Researcher: The target is a LexA family protein from Ralstonia syzygii: MNQKSLPLAGERSACPSFTDKQGQYLAFIWAYHLINGRAPAERDMQRFFGVTAPSVHHMVLNLERDGLLRRQAGIARSIELLVDHNCLPVLQPTQTVITSVLRY

The starting antibody Fv, numbered sequentially along each chain, is: VH: QVQLQQSAAELARPGASVKMSCKASGYTFTEYAMHWIKQRPGQGLEWIGYILPKYRFIEYNQKFRDKTTLTADKSSSTAYMQLSSLTSEDSAVYYCARNQNKVAGLAYWGQGTLVTVSA VL: QAVVTQESALTTSPGETVTLTCRSSTGAVTEDHQVNWVQEKPDHLFTGLIGGTSIRLPGVPARFSGSLIGDKAALTITGAQTEDEAIYFCALWEDSDLVFGGGTKLTVL

A model of the two together, with the target as the first chain:
């Protein structure tokens, strides 16, 4: 029986394992798509998480390697999540080096 | 019927803070982002940011990042915006508007909350 | 830092087709800007008309349509009605910020 492509009636979707940090990125990617109808660019993740471009890119490659998303290399906004949105965590407040923003 | 009911007008002194509310009804509150928009008298519109309550997903316009705090209470279906360190530049009408998902549209608007900052 | 520019005022007549435009200082308006159009009527009555450049929002009459024309976004009202007299704002998504134009006052005489 095929459990990977579609949950059956009376069965629960299996949630893959991912780290807390991976979960934050997956939740952002889903929420961004829900609001905008398209995948975020890596630049959108840099802005949201307050991290460098190489850091975002490494995380995207990490998520792809772990089978949590797929993408087309060199094509912006091509990320497709491979995790059911019901498996995704709530976004957590994140400390950043921009401390004046964090006082709220 | 989607409805957004905003809190009453605020009168405040410079340096104070105010917190306004936007109570939503007629839809599943947590599934849609709530935008906030500023209009100064005789001026155009400025986007402040949005909150998507389901995931506590918040984005701010860079200009308002140090001025505003967006929150939501899922149990009361109410979005909040707090303005801090008030100046005369903060005197405006502030609107909440519900996102239209998948198109990032500003479909439904509240009636506005007038904030007046005077010495 | 983008500046979004609209006509300050336009006049039309009932039954006519009128087109409002929206231009960005940073270059051509594209689908990536996900253009919004919003109507303001007297007493701060705001209604969303268009999102995603061309998608009519709920309850919006079919006479309103959004498009890209050349380097600009456009709102077209086909068969304007007297109740369409209002101020119309466009807004563009620029670098994750939504940037409003100054608004166009449409008079229907």
């Amino acid at each position: 029986m095929n459990q990977k492509s579609l949950p059956l009636a009376g069965e629960r979707s299996a949630c893959p394992s991912f780290t807390d940090k991976q979960g934050q990125y997956l939740a952002f990617i889903w929420a961004y798509h829900l609001i905008n109808g398209r995948a975020p660019a890596e630049r959108d993740m840099q802005r949201f998480f307050g991290v460098t471009a190489p850091s975002v890119h490494h995380m995207v490659l990490n998520l792809e390697r772990d089978g949590l998303l797929r993408r087309q290399a060199g094509i912006a906004r091509s990320i497709e999540l491979l995790v059911d949105h019901n498996c995704l965590p709530v976004l957590q407040p994140t400390q950043t080096v921009i401390t004046s923003v964090l006082r709220y | 019927q989607v409805q957004l009911q905003q809190s009453a007008a605020e009168l405040a002194r410079p340096g104070a803070s105010v917190k306004m509310s936007c109570k939503a009804s007629g839809y599943t509150f947590t599934e849609y982002a709530m935008h906030w928009i500023k209009q100064r008298p005789g001026q155009g519109l400025e986007w402040i940011g949005y909150i998507l309550p389901k995931y506590r997903f918040i984005e701010y316009n860079q200009k308002f990042r140090d001025k505003t705090t967006l929150t939501a209470d899922k149990s009361s279906s109410t979005a909040y915006m707090q303005l801090s360190s008030l100046t005369s530049e903060d005197s405006a009408v502030y609107y909440c508007a519900r996102n239209q998902n998948k198109v990032a549209g500003l479909a439904y608007w509240g009636q506005g909350t007038l904030v007046t900052v005077s010495a | 830092q983008a500046v979004v520019t609209q006509e300050s005022a336009l006049t039309t007549s009932p039954g006519e087709t009128v087109t409002l435009t929206c231009r960005s200082s940073t270059g051509a308006v594209t689908e990536d800007h996900q253009v919004n159009w919003v109507q303001e009527k007297p007493d701060h009555l705001f209604t969303g008309l268009i999102g995603g450049t061309s998608i009519r929002l709920p309850g919006v009459p079919a006479r309103f349509s959004g498009s890209l024309i050349g380097d600009k976004a456009a709102l077209t009202i086909t068969g304007a009605q007297t109740e369409d007299e209002a101020i119309y704002f466009c807004a563009l998504w620029e670098d994750s910020d939504l940037v409003f134009g100054g608004g166009t006052k449409l008079t229907v005489l």

Modeller: All structures and binding effects here are predicted from computed models, not measured.

Researcher: In the first step, is VL D32W+D95W predicted to bind more strongly than the starting sequence?

Modeller: No, far more weakly. VL Asp32 in CDR-L1 and Asp95 in CDR-L3 form salt bridges with target Arg38 and Arg43, respectively. Tryptophans cannot supply that charge, which may explain why the variant has no reliable pose.

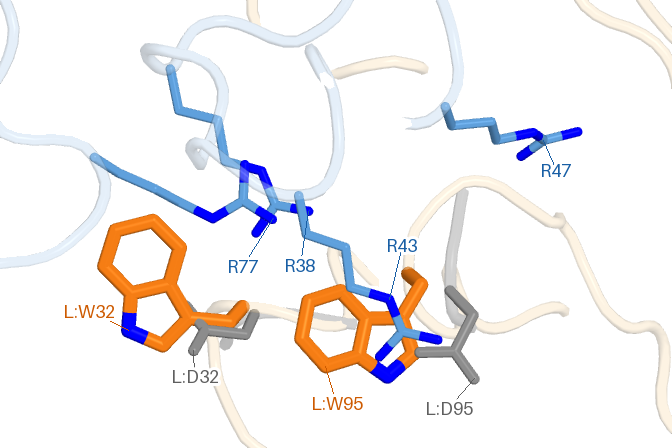
VL D32W+D95W near target Arg38, Arg43 and Arg47, with old side chains gray, new ones orange and target residues blue. Here and below, any dashes link polar atoms that lie close in one sampled model; only those that persist from model to model count as bonds in the text.

Researcher: Is predicted binding enhanced by VH R56N + VL E31D?

Modeller: Yes, enhanced, and this becomes the parent sequence. In CDR-H2, VH Arg56 rests against target Val90, whereas the shorter Asn only grazes Val90 and Leu91. Neighbouring VH Tyr55 gains a hydrogen bond to the target's His85 backbone, so the loop may settle better. VL position 31 makes no lasting contact either way, but its contribution cannot be separated.

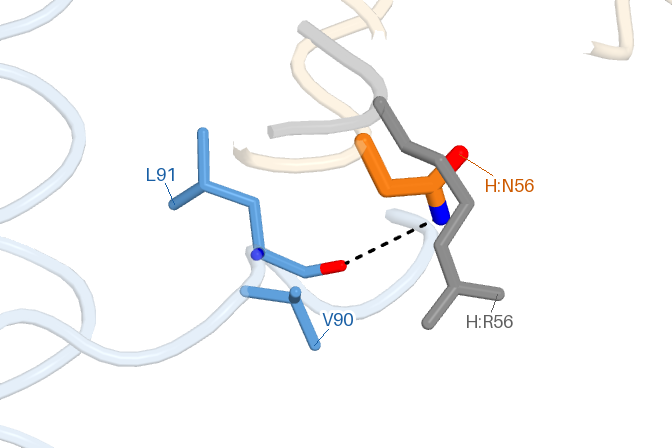
VH R56N beside target Val90 and Leu91.

Researcher: Is VH E31D+E59N a predicted upgrade over the parent sequence?

Modeller: No, a sideways move, so it is not kept. Either acid at VH 31, in CDR-H1, just brushes target Leu34. VH Glu59 lies against target Phe48, while Asn only skims Arg47. Both positions seem peripheral.

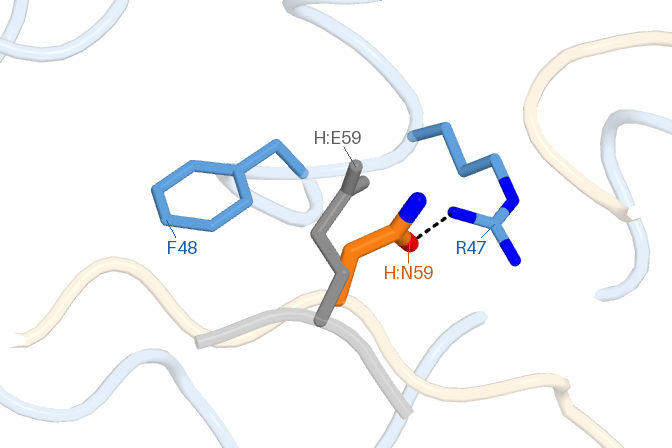
VH E59N near target Arg47 and Phe48.

Researcher: Is VH F57L+I58N expected to be a stronger binder?

Modeller: No, much weaker, with no dependable pose. VH Phe57 in CDR-H2 nestles among target Phe28, Ala31, Ile35, Phe48 and Leu91, while VH Ile58 hardly reaches Phe48. Leucine probably fills that hydrophobic patch poorly, though the polar Asn58 could also disturb the loop.

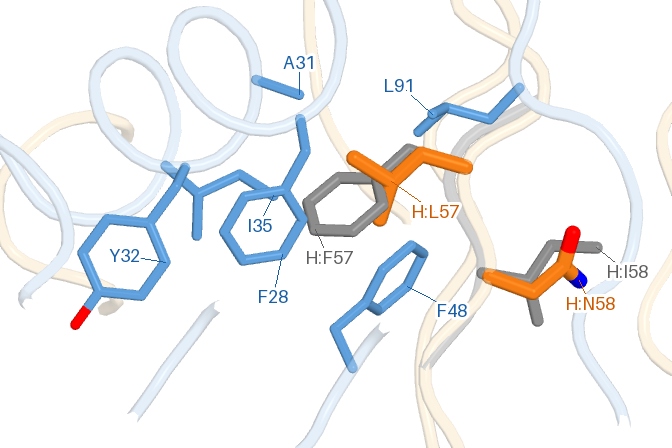
VH F57L+I58N laid onto the parent's pose, near target Phe28, Ile35 and Phe48.

Researcher: Does VH K102F + VL E94D enhance modelled binding?

Modeller: Yes, and both changes join the parent sequence. VH Lys102 in CDR-H3 hydrogen-bonds to target His33. Phe instead lies against His33, Leu34 and Gly37, keeping backbone hydrogen bonds to Leu34 and Ile35 and adding one to Gly37. A broad ring plausibly suits this helix end. VL position 94 has no persistent contact, although its effect is not isolated.

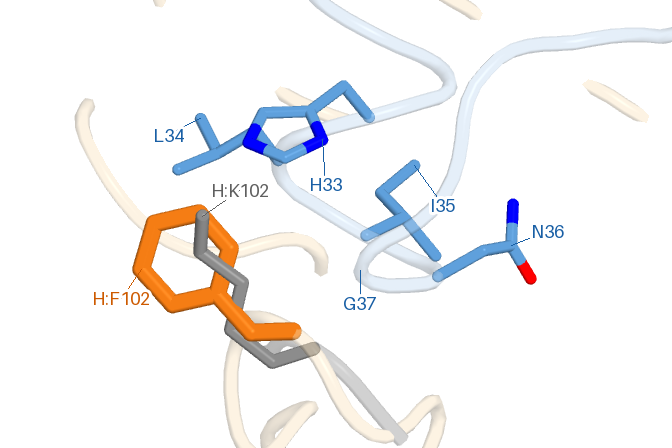
VH K102F beside target His33, Leu34 and Gly37.

Researcher: Is VH F57P+N99T an upgrade in the predictions?

Modeller: No, a large downgrade, without a trustworthy pose. Proline removes the VH Phe57 ring from its hydrophobic patch and constrains the backbone. Threonine may also be too short to reproduce the hydrogen bond from VH Asn99, in CDR-H3, to the target's Ile35 backbone.

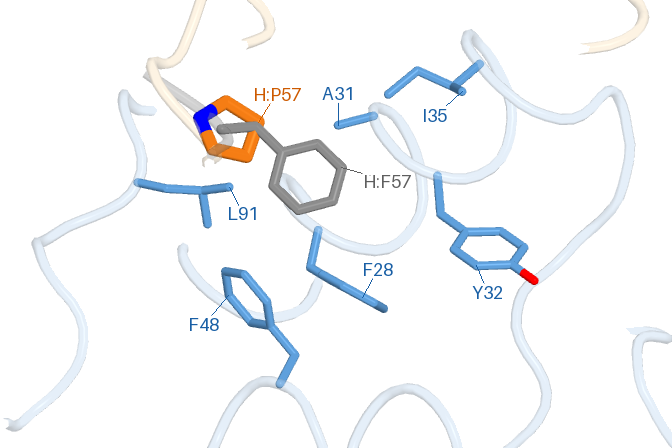
VH F57P laid onto the parent's pose, near target Phe28, Ile35 and Phe48.

Researcher: Would VH F102A + VL Q34Y+S96R be predicted to bind more strongly?

Modeller: No, far more weakly, and its placement is uncertain. Alanine strips away the ring covering target His33 and Leu34. VL Gln34 in CDR-L1 gives up the amide that bonds to the target's Asn36 backbone, and VL Arg96 puts positive charge where Ser meets target Arg47. Any of these could be responsible.

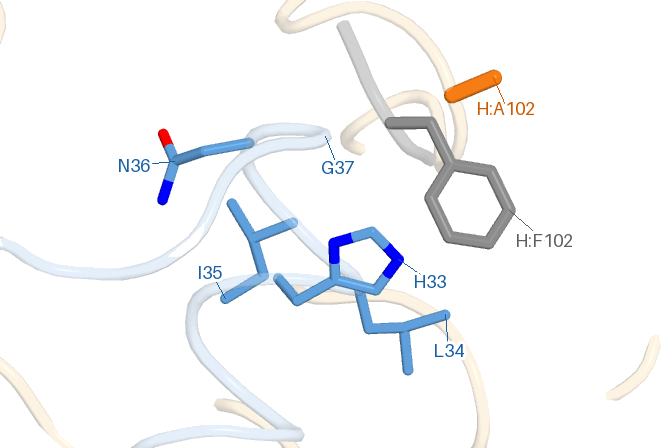
VH F102A laid onto the parent's pose, near target His33, Leu34 and Gly37.

Researcher: Is computed binding enhanced by VH N101Q+V103I+A104S?

Modeller: No, essentially unaltered, so the parent sequence stays. In CDR-H3, VH Gln101 meets target Leu34 as Asn does, and position 103 remains marginal. VH Ser104 loses alanine's backbone bond to target Ile35 and its contact with Asn36. VH Phe102 reaches target Trp30, perhaps offsetting these and other losses nearby.

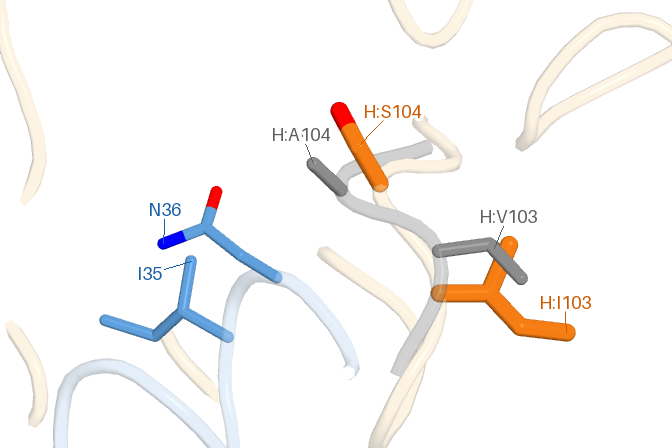
VH V103I+A104S beside target Ile35 and Asn36.

Researcher: Is VH Y55F+F102I an expected upgrade?

Modeller: No, a steep downgrade. VH Phe55 still lies against target Trp30, but lacks the hydroxyl for tyrosine's hydrogen bonds to Trp30 and the His85 backbone. VH Ile102 loses contact with target His33 and the backbone bond to Ile35. Hydrophobic bulk alone seems insufficient for this pair.

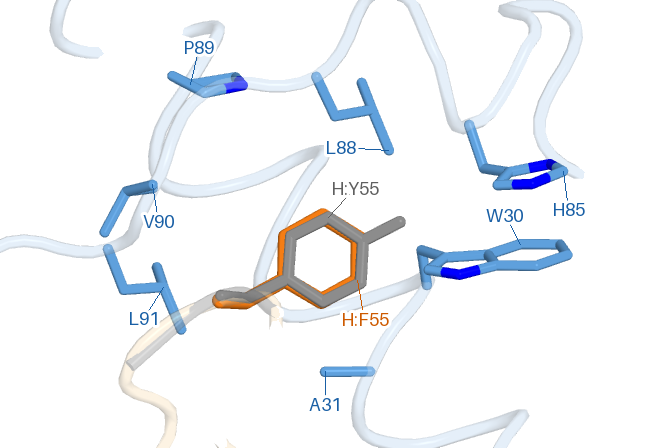
VH Y55F near target Trp30, His85 and Leu91.

Researcher: Is VH Y55V+V103D a stronger binder in the models?

Modeller: No, weaker. VH Val55 touches target Ala27 and Trp30 and retains the backbone bond to Leu91, but again the hydroxyl's bonds are gone. VH Asp103 finds no charged partner, and VH Ala104 loses contact with target Asn36. Either change may contribute.

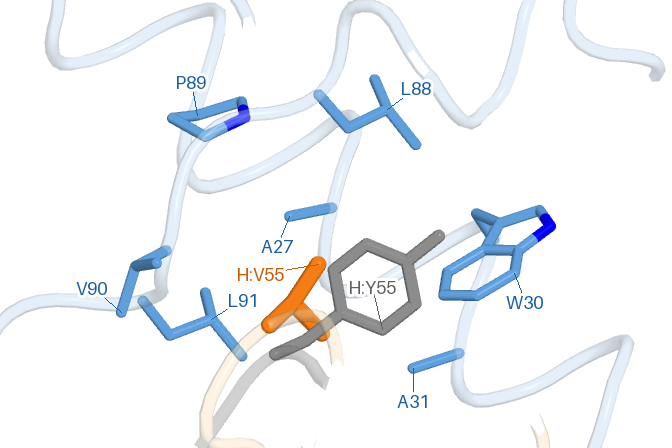
VH Y55V near target Ala27, Trp30 and Leu91.

Researcher: Does VH Y50W + VL D95S enhance predicted binding?

Modeller: No, it is greatly diminished. Either ring at VH 50, in CDR-H2, presses on target Ile35. VL Asp95, which by now pairs with target Arg47, trades that salt bridge for serine's hydrogen bond. The lost charge is a likely cost, though tryptophan's bulk may matter too.

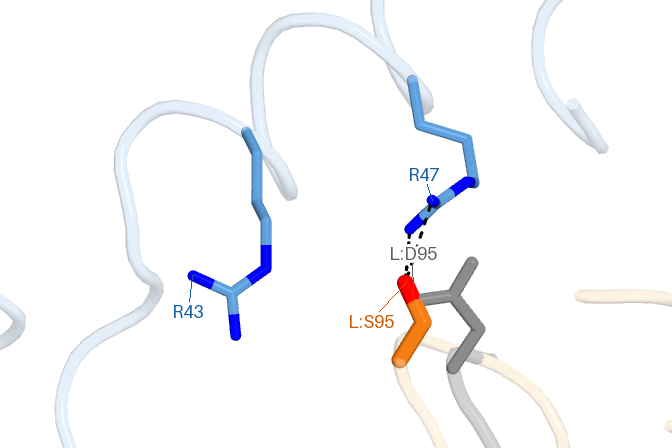
VL D95S near target Arg43 and Arg47.

Researcher: Is VH Y55F+N99Y+A104V a modelled upgrade?

Modeller: No, a major downgrade, and no pose is convincing. Besides removing the VH Tyr55 hydroxyl, it enlarges VH Asn99 and Ala104, which both bond to the target's Ile35 backbone. Crowding there is plausible.

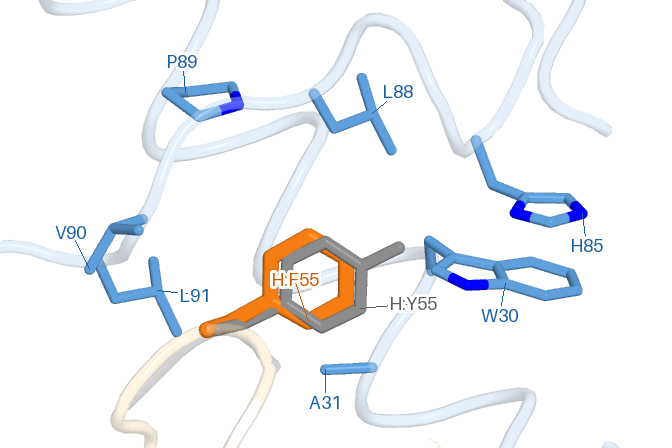
VH Y55F laid onto the parent's pose, near target Trp30, His85 and Leu91.

Researcher: Should VH A104V + VL D32F bind more strongly, according to the predictions?

Modeller: No, much more weakly. VH Val104 still meets target Asn36, but both it and VH Phe102 lose their backbone bonds to Ile35, perhaps because valine's branching hinders close approach. VL Phe32 keeps its backbone bond to target Arg38 but forfeits the salt bridge. VL Asp95 also ends up near the like-charged target Asp44.

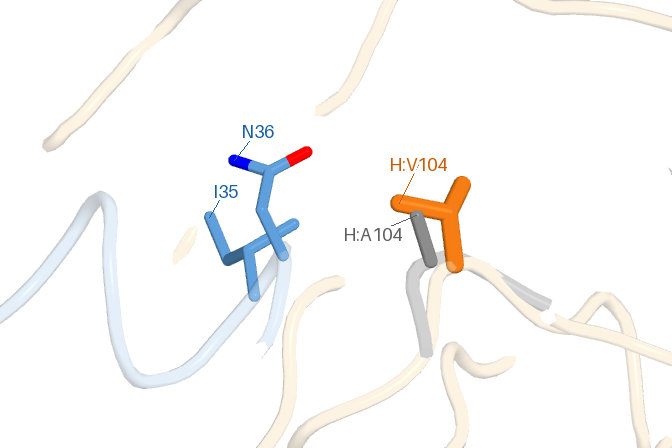
VH A104V beside target Ile35 and Asn36.

Researcher: Is expected binding enhanced by VH N101Q + VL H33N?

Modeller: No, essentially unchanged, and neither change is kept. VH Gln101 preserves the contact with target Leu34, and VL position 33 stays out of regular contact. VH Phe102 gains target Trp30 while losing its backbone bond to Ile35, apparently an even exchange.

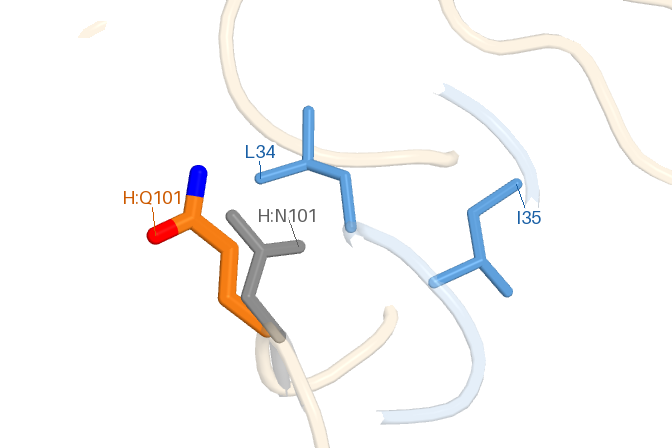
VH N101Q beside target Leu34 and Ile35.

Researcher: Is VH F102L+A104H a predicted upgrade?

Modeller: No, a downgrade. VH Leu102 covers the same target residues as Phe, but keeps only the backbone bond to Leu34, losing those to Ile35 and Gly37. VH His104 retains alanine's contacts, while VH Leu52 loses target Leu34. The pair may seat the loop less snugly.

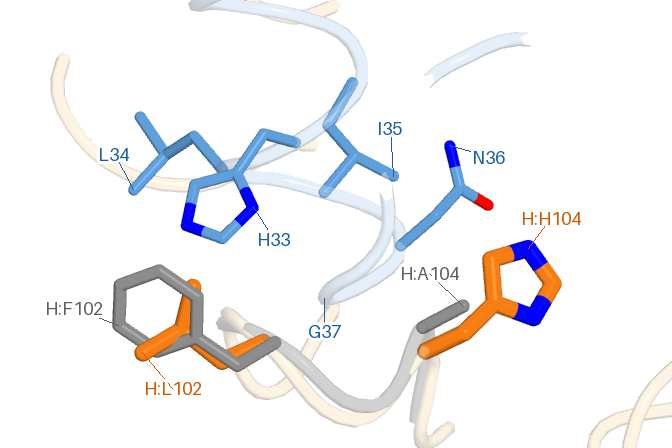
VH F102L+A104H along target His33 to Gly37.

Researcher: Is VH E31A+Y55P+N101M computed to be a stronger binder?

Modeller: No, far weaker, with no credible pose. VH Glu31 and Asn101 meet only target Leu34, the former faintly. Proline is my main suspect, since it removes the VH Tyr55 ring and hydroxyl and may distort the backbone that bonds to target Leu91.

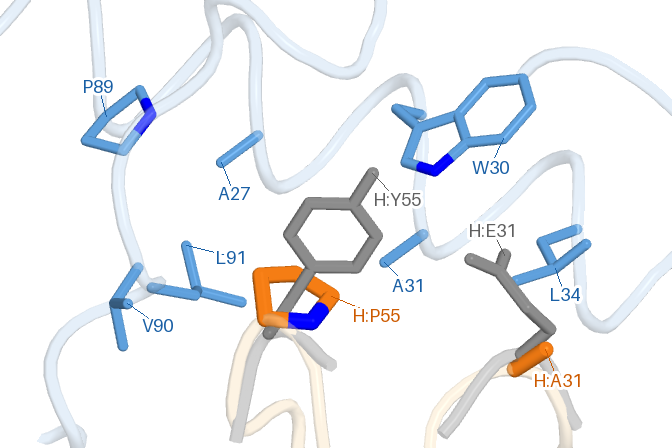
VH E31A+Y55P near target Trp30, Leu34 and Leu91.

Researcher: Is modelled binding enhanced by VH P53A+A104S + VL S96G?

Modeller: Yes, enhanced, and all three enter the parent sequence. VH Ser104 keeps alanine's contacts and adds a hydrogen bond to target Asn36, although VH Phe102 loses its backbone bond to Ile35. VH position 53 makes no sustained contact, and VL Gly96 largely withdraws from target Arg47. Serine makes no such bond in the earlier N101Q+V103I+A104S variant, so any benefit probably depends on the accompanying changes.

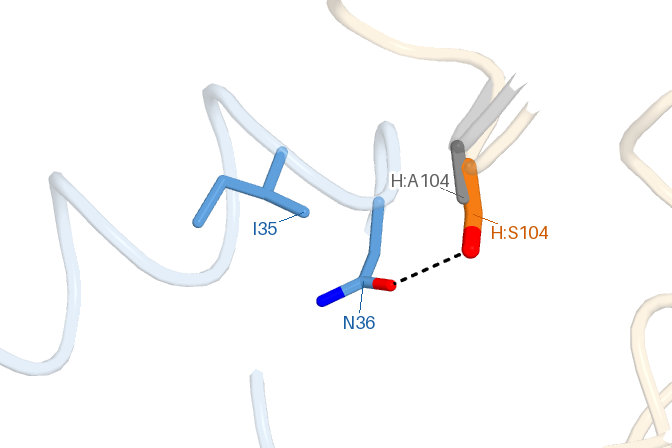
VH A104S beside target Ile35 and Asn36.

Researcher: Is VH F57Y + VL G96D an upgrade in predicted binding?

Modeller: No, a large downgrade. VH Tyr57 keeps phenylalanine's partners, and VL Asp96 and VH Glu59 both gain salt bridges to target Arg47. However, VH Glu59 leaves target Phe48, and VH Ser104 loses its hold on Asn36. Burying a hydroxyl in the hydrophobic patch may be costly, but the contacts do not fully explain the drop.

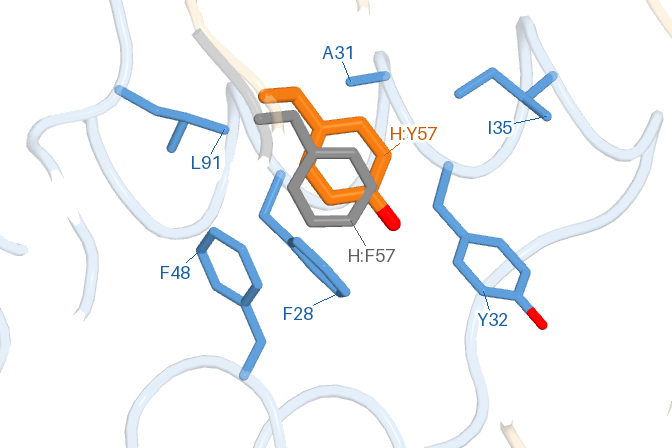
VH F57Y among target Phe28, Ala31, Ile35, Phe48 and Leu91.

Researcher: Which design is best overall?

Modeller: The one carrying VH P53A+R56N+K102F+A104S and VL E31D+E94D+S96G. It has a confidently modelled interface and is predicted to bind far better than the start: VH: QVQLQQSAAELARPGASVKMSCKASGYTFTEYAMHWIKQRPGQGLEWIGYILAKYNFIEYNQKFRDKTTLTADKSSSTAYMQLSSLTSEDSAVYYCARNQNFVSGLAYWGQGTLVTVSA VL: QAVVTQESALTTSPGETVTLTCRSSTGAVTDDHQVNWVQEKPDHLFTGLIGGTSIRLPGVPARFSGSLIGDKAALTITGAQTEDEAIYFCALWDDGDLVFGGGTKLTVL

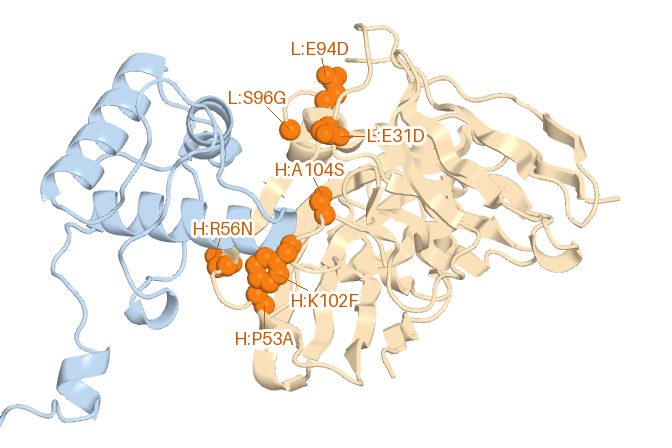
The final complex, with the target pale blue, the binder pale orange and side chains that differ from the start as orange spheres.

Researcher: What does this target want from a binder?

Modeller: The predictions favor hydrophobic cover around target Ile35, from VH Ala33, Tyr50, Leu52 and especially Phe57. They favor tyrosine at VH 55, offering both ring and hydroxyl to target Trp30, with VH Asn56 bonding to the target's Leu91 backbone.

At the target's helix end, they favor VH Phe102 over His33, Leu34 and Gly37, and a small residue at VH 104, where serine can bond to Asn36. The amides of VH Asn99 and VL Gln34 bond to the target backbone there. VL Asp32 and Asp95 supply negative charge for target Arg38 and Arg47.

The predictions argue against removing those acids, replacing the aromatics at VH 55, 57 or 102, or putting bulk at VH 99 or 104, while conservative changes at VH 31, 101 and 103 appear tolerated. Since every step combines changes, each single-position preference remains an inference.